The surface this binder covers is a patch of strands and loops, edged by a short helix, where hydrophobic side chains lie among charged and polar ones. It belongs to a MoaD/ThiS family protein from a Chloroflexota bacterium.

Target sequence: MRSRWSLRGDLVRYFDGGDDLRSPEVHMERSMALVFIPALMRPRTGGKDRVEVEGRTLRQVIENLDQMFPGMKALIVTDGGLSPGVALAVNGEPTEEGLLMDVPEGAEVQILPAIGGG

We begin with a 72-residue, two-helix minibinder: SKRREIRRARERYRRKFRPAVEKYDRAHAKILEKYASAIEQGRLTDRAEARMQRELARAWREFMAAVRRIRQ

A model of the two together, with the target as the first chain:
């Protein structure tokens, strides 16, 4: 079953990443976040609506989420930025800085479908 | 005290923000379900797509308005 949010046929680019920072084991200031998964993406997380993920920035959180559930990064990140139709919030603050936004320890991160490539 | 005010603000934020996110997620899914058959069959006309996009934009605007109120 290919239950997807075929809203726009938007490009969901699959990259292998190739980034050695996907799982930094060296802890300078470790931070865990609770990531909320929107309904459309839950098939990719085994039906989970929230997942604890390590990371100090949204990019790190998304890369670590992808290691846990391969394919998630491709849905959220396109060409190094947020995919069209995806928005992120940290503790209720929609990001204006994109993937560089800091994620404080214990933060709640929401992945949301959005309009206009938000 | 300031600590008590910060704790109360954080509690209000979590109590109001999470329900707002869930409401938006459901509204978004319901709108897509309304048009799902036409999309799957490749029969979504330009007019129908425009209606769908306006409905989605309204849901998004209402969500963002709720977020702004919570921040106050």
């Amino acid at each position: 079953m290919r239950s997807r949010w075929s809203l726009r046929g938007d490009l969901v680019r699959y990259f292998d990443g190739g980034d050695d920072l996907r799982s930094p084991e060296v802890h300078m200031e470790r931070s865990m976040a609770l990531v909320f998964i929107p309904a459309l993406m839950r098939p990719r997380t085994g039906g989970k609506d929230r997942v604890e993920v390590e990371g100090r920035t949204l990019r790190q959180v998304i890369e670590n989420l992808d290691q846990m559930f391969p394919g998630m990064k491709a849905l959220i990140v396109t060409d190094g930025g947020l995919s069209p139709g995806v928005a992120l919030a940290v503790n209720g603050e929609p990001t204006e800085e994109g993937l560089l936004m800091d994620v404080p320890e214990g933060a709640e991160v929401q992945i949301l479908p959005a309009i206009g490539g938000g | 005290s300031k600590r008590r005010e910060i704790r109360r603000a954080r509690e209000r934020y979590r109590r109001k923000f999470r329900p707002a996110v869930e409401k938006y997620d459901r509204a978004h899914a319901k709108i897509l379900e309304k048009y799902a058959s036409a999309i799957e069959q490749g029969r979504l006309t330009d007019r129908a797509e425009a209606r769908m996009q306006r409905e989605l934009a309204r849901a998004w605007r209402e969500f963002m308005a709720a977020v702004r109120r919570i921040r106050q």

All the structures and binding effects here are computed; none has been measured. Each mutant is compared with the parent sequence, the best design up to that point.

## Positions 18 and 71

The first mutant has two edits, R to H at position 18 in helix 1 and R to T at position 71 in helix 2. The starting binder has no reliable placement on the target, so we cannot say what either arginine touches. The mutant is predicted to bind worse, and its placement is also uncertain.

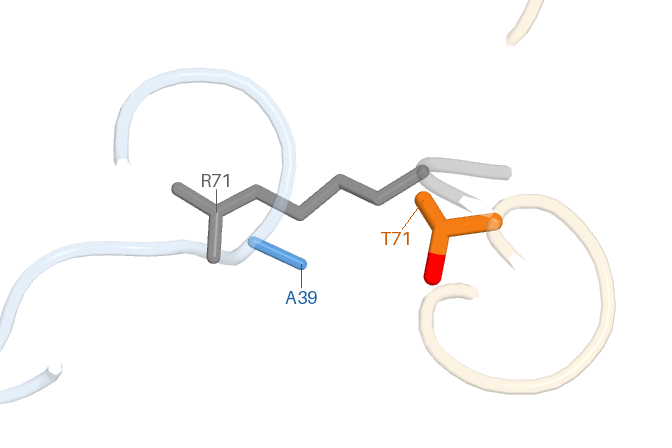
R to T at position 71 near target A39, with the parent overlaid on the mutant's pose (old side chain gray, new orange, target blue). Each close-up shows one of several predicted models, with close polar atoms joined by dashes; the discussion ignores those that don't recur across predictions.

## Position 17

Next comes F to N at position 17, in helix 1, where the phenylalanine has no known partner. The result is a predicted loss. Asparagine offers less hydrophobic surface, but without a dependable pose that explanation is a guess.

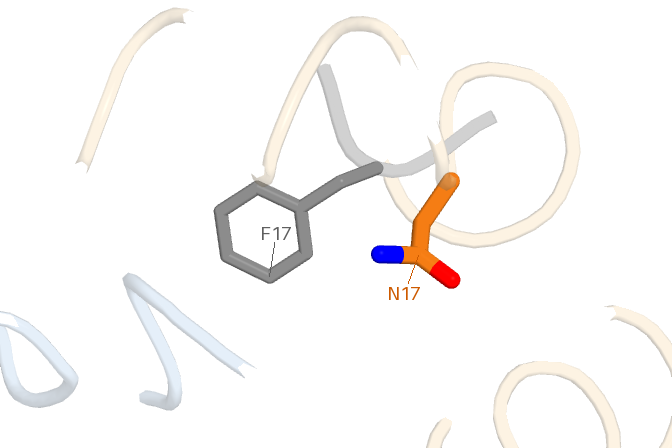
F to N at position 17, parent overlaid, with no target residue close enough to draw.

## Positions 14 and 56

We change R to P at position 14 and L to Y at position 56, one in each helix and neither with assignable contacts. This mutant underperforms in silico and finds no settled pose. Proline may disrupt helix 1, though we cannot separate the edits.

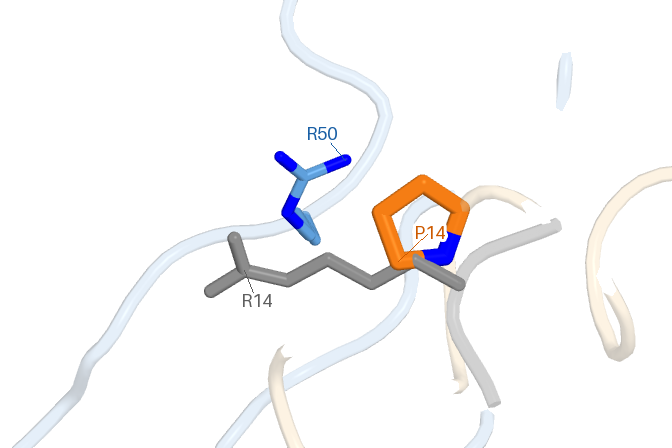
R to P at position 14 near target R50, parent overlaid.

## Positions 17 and 18

Now take F to Y at position 17 and R to Y at position 18, neighbours whose partners are unknown. The modelled interaction gets weaker. The docking remains uncertain, leaving no contacts to explain why.

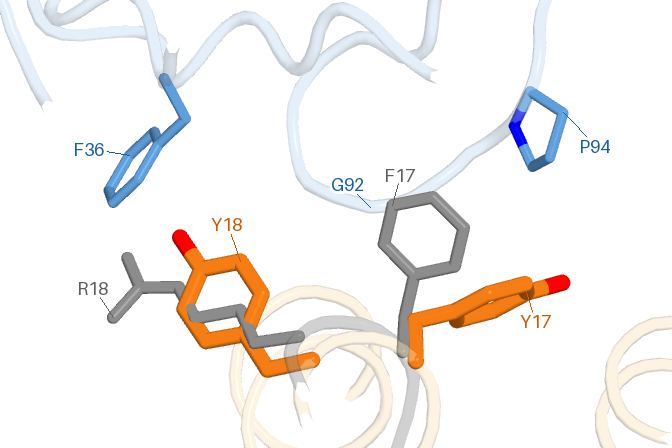
The tyrosine edits at positions 17 and 18 with target F36, G92 and P94, parent overlaid.

## Positions 17 and 63

Two phenylalanines, still without defined contacts, are replaced: F to L at position 17 and, in helix 2, F to H at position 63. Predicted binding is worse, with no trustworthy pose to interpret.

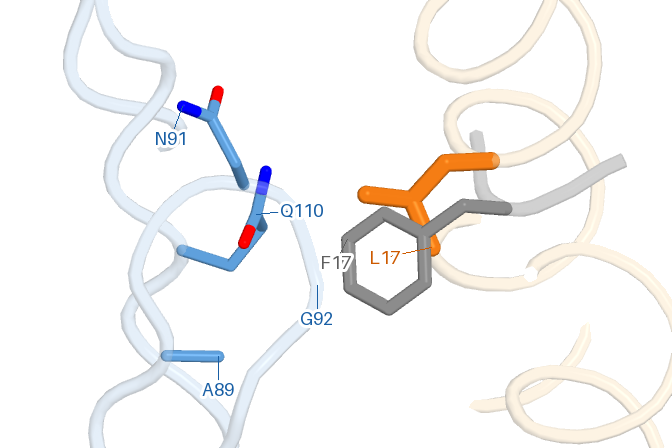
F to L at position 17 with target A89, N91, G92 and Q110.

## Positions 49 and 63

Both edits fall in helix 2, E to R at position 49 and F to V at position 63, and neither old residue has an established partner. The pair brings a predicted loss. The binder is still not placed reliably, so the cause stays open.

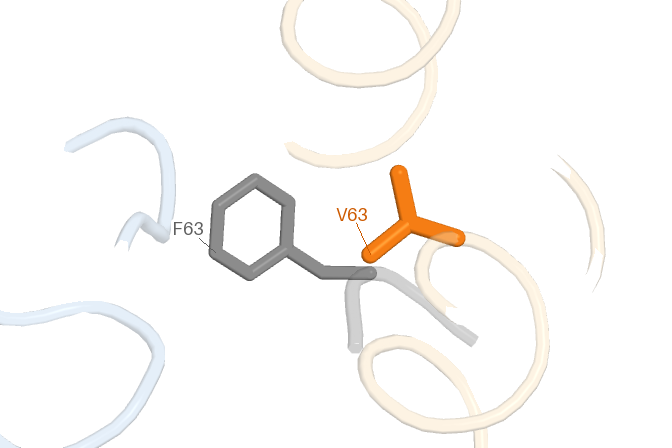
F to V at position 63, parent overlaid, with no target residue in drawing range.

## Position 24

Here we try Y to M at position 24, in helix 1, where the tyrosine's contacts are unknown. The modelled interface improves greatly. A credible pose appears, with M24 resting against target P113. A flexible, nonpolar side chain probably fits against that proline ring better than a bulky aromatic does. This mutant becomes the parent sequence.

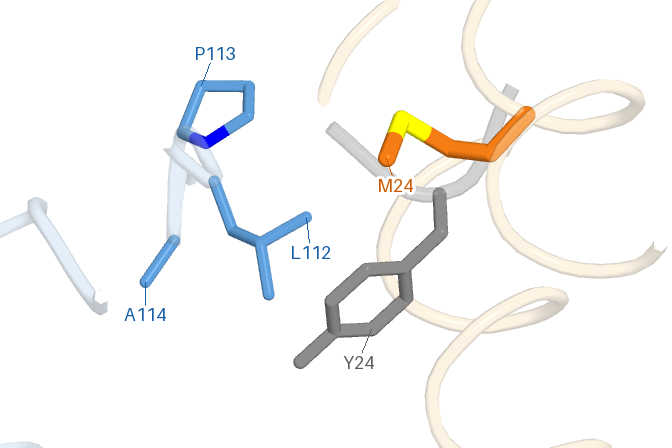
Y to M at position 24 beside target L112, P113 and A114.

## Positions 10 and 71

The edits are R to K at position 10 and R to L at position 71. R10 has no lasting target contact, while R71 grazes target G92, E93 and P94. We see a large predicted loss, and the pose becomes unreliable. Removing a positive charge near acidic E93 may contribute, although either edit could be responsible.

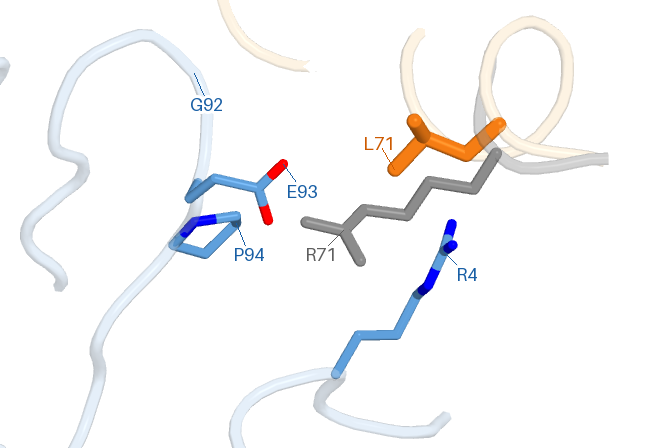
R to L at position 71 with target R4, G92, E93 and P94, the mutant overlaid on the parent's pose.

## Positions 2 and 24

Consider K to R at position 2, which makes no stable contact, with M to Y at position 24, which lies against target P113. The mutant is predicted to bind far worse.

Binder R2 stays unengaged. Y24 touches P113 and hydrogen-bonds to its backbone, and binder D25 gains contact with target P38 and A39. However, binder L32 loses A39 and binder W60 loses P113. The ring seems to displace neighbouring packing, consistent with the earlier comparison at position 24.

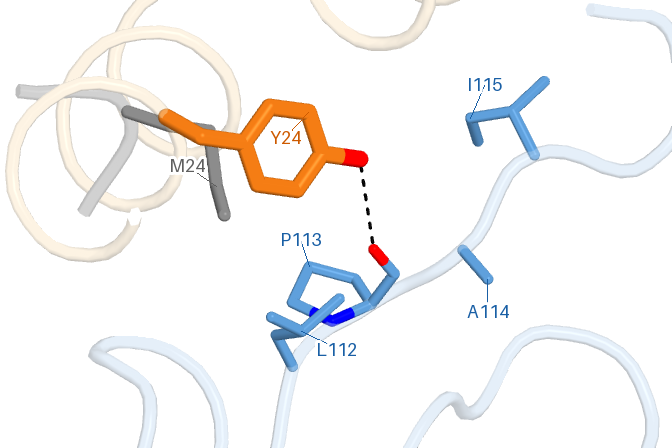
M to Y at position 24 with target L112, P113, A114 and I115.

## Positions 61 and 63

In helix 2 we make R to F at position 61 and F to R at position 63. R61 has no regular partner, and F63 leans on target L112. The modelled interface deteriorates sharply, and no convincing pose survives. Placing a charge against leucine is a plausible cause, though the edits are not tested separately.

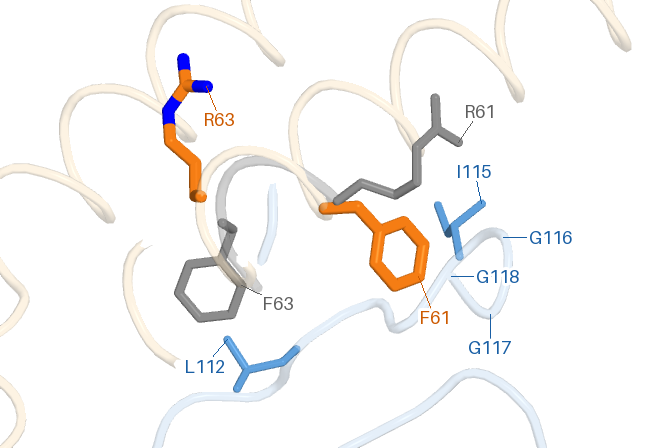
The edits at positions 61 and 63 with target L112, I115 and G116 to G118, the mutant overlaid on the parent's pose.

## Positions 13 and 19

Back in helix 1, we have Y to H at position 13 and P to E at position 19. Y13 touches target N91, G92 and E108 and hydrogen-bonds to E108 and Q110; P19 has no persistent contact. This mutant strongly outperforms its parent in silico.

H13 sits against target G92 and hydrogen-bonds to its backbone, while E19 remains free. Binder R14 now reaches target E108, and binder D25 meets target A39. The smaller ring may make room for R14, and removing proline may steady the helix. Both edits enter the parent sequence.

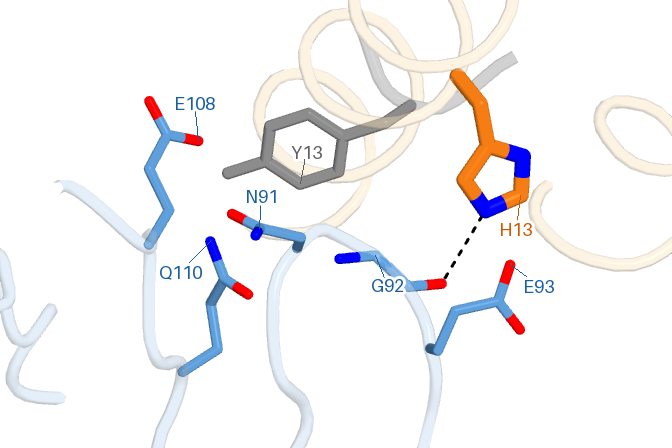
Y to H at position 13 with target N91, G92, E93, E108 and Q110.

## Position 46

We reverse a charge, D to K at position 46, where helix 2 makes no steady contact with the target. Predicted binding is essentially unchanged. The lysine finds no partner either, which probably explains the indifference, and the parent keeps D46.

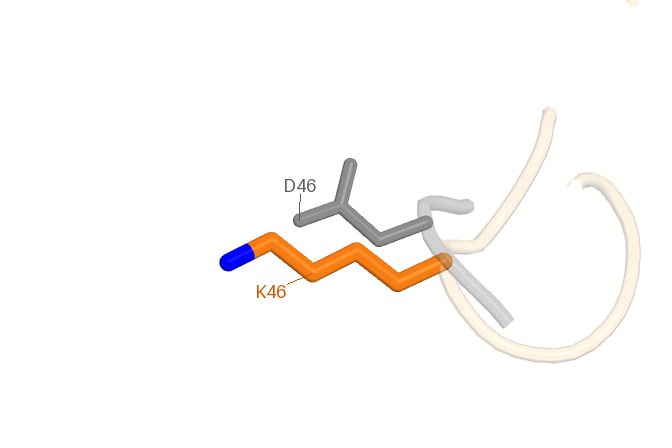
D to K at position 46, parent overlaid, with no target residue near enough to show.

## Positions 14 and 22

This mutant carries R to D at position 14 and E to D at position 22. R14 lies against target N91 and E108 and hydrogen-bonds to N91 and the G106 backbone. E22 forms a salt bridge with target R50. The modelled interaction gets much weaker.

Neither aspartate holds a contact, and binder H13 lets go of target G92. Both are probably too short, and D14 also brings a negative charge toward acidic E108.

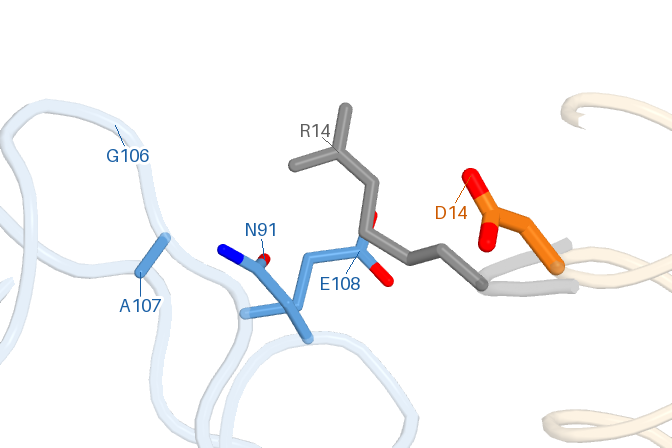
R to D at position 14 with target N91, G106, A107 and E108.

## Position 24

Now the edit is M to N at position 24, replacing the methionine that rests on target P113. The mutant underperforms in silico.

N24 hydrogen-bonds to the P113 backbone but gives up the packing. Binder W60 and M64 pick up target A87 and P94, respectively, but binder H13 loses its hydrogen bond to G92, R14 stops packing against N91, and R18 comes close to the like charge of target R50. As with tyrosine, a backbone hydrogen bond apparently cannot replace methionine's fit.

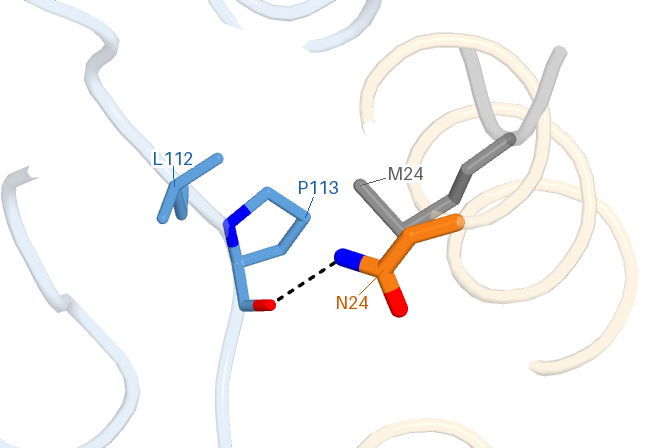
M to N at position 24 beside target L112 and P113.

## Positions 16 and 52

We pair K to R at position 16, in helix 1, with M to F at position 52, in helix 2. Neither old residue engages the target consistently. The outcome is a predicted gain. The new residues also stay clear, although binder R14 gains a salt bridge with target E108. Any effect is presumably indirect, and the contacts do not identify its source. Both edits are carried forward.

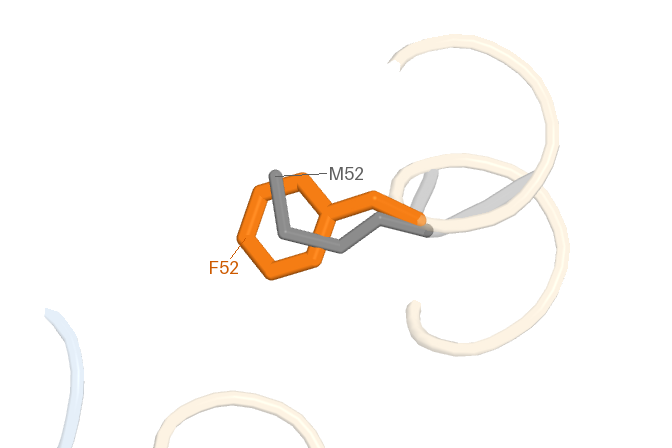
M to F at position 52, parent overlaid, with no target residue close enough to draw.

## Positions 17 and 28

In helix 1 we change F to W at position 17 and H to E at position 28. F17 nestles against target A89, G92 and Q110, while H28 brushes target L40 and P113. This mutant is predicted to bind much worse and loses its defined pose. Tryptophan may be too large, or glutamate may be ill suited to nonpolar neighbours.

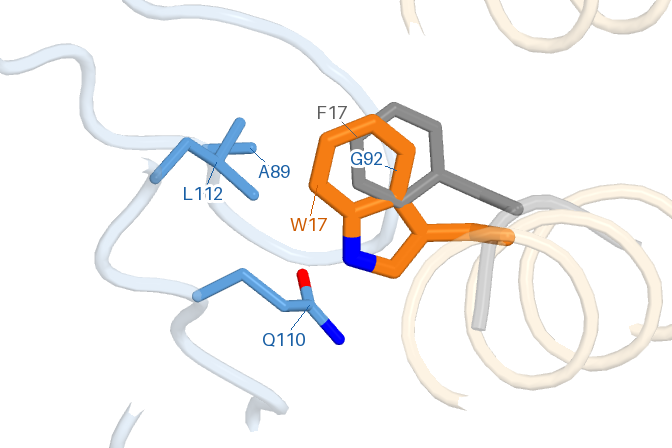
F to W at position 17 with target A89, G92, Q110 and L112, the mutant overlaid on the parent's pose.

## What this target favors

The best design carries H13, R16, E19, M24 and F52. It has a confident modelled interface and is predicted to bind far better than the start.

Final sequence: SKRREIRRARERHRRRFREAVEKMDRAHAKILEKYASAIEQGRLTDRAEARFQRELARAWREFMAAVRRIRQ

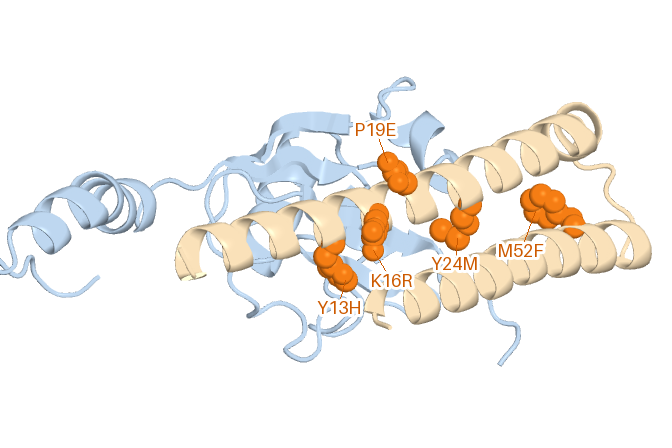
The final complex, target pale blue and binder pale orange, with side chains that differ from the start as orange spheres.

The predictions favor hydrophobic cover for the target stretch from L112 to I115, supplied by binder V21, L56, A57, W60 and F63. Binder F17 covers target A89, G92 and Q110, and binder L32 covers A39 and L40. Methionine is the best residue tried at position 24, although its contact with P113 is not among those seen in the final model.

Around that packing, the models favor complementary polar side chains. Binder R14 and R18 pair with target E108, and binder R71 with E93. Binder E22 and D25 meet target R50 and R42, respectively, while binder H13 hydrogen-bonds to G92 and E93.

The clearest thing to avoid is trading methionine's fit at position 24 for a hydrogen bond. More tentatively, since the evidence comes from paired edits or uncertain poses, the predictions discourage replacing F17, putting charge against target L112, and shortening or neutralizing the salt-bridging side chains.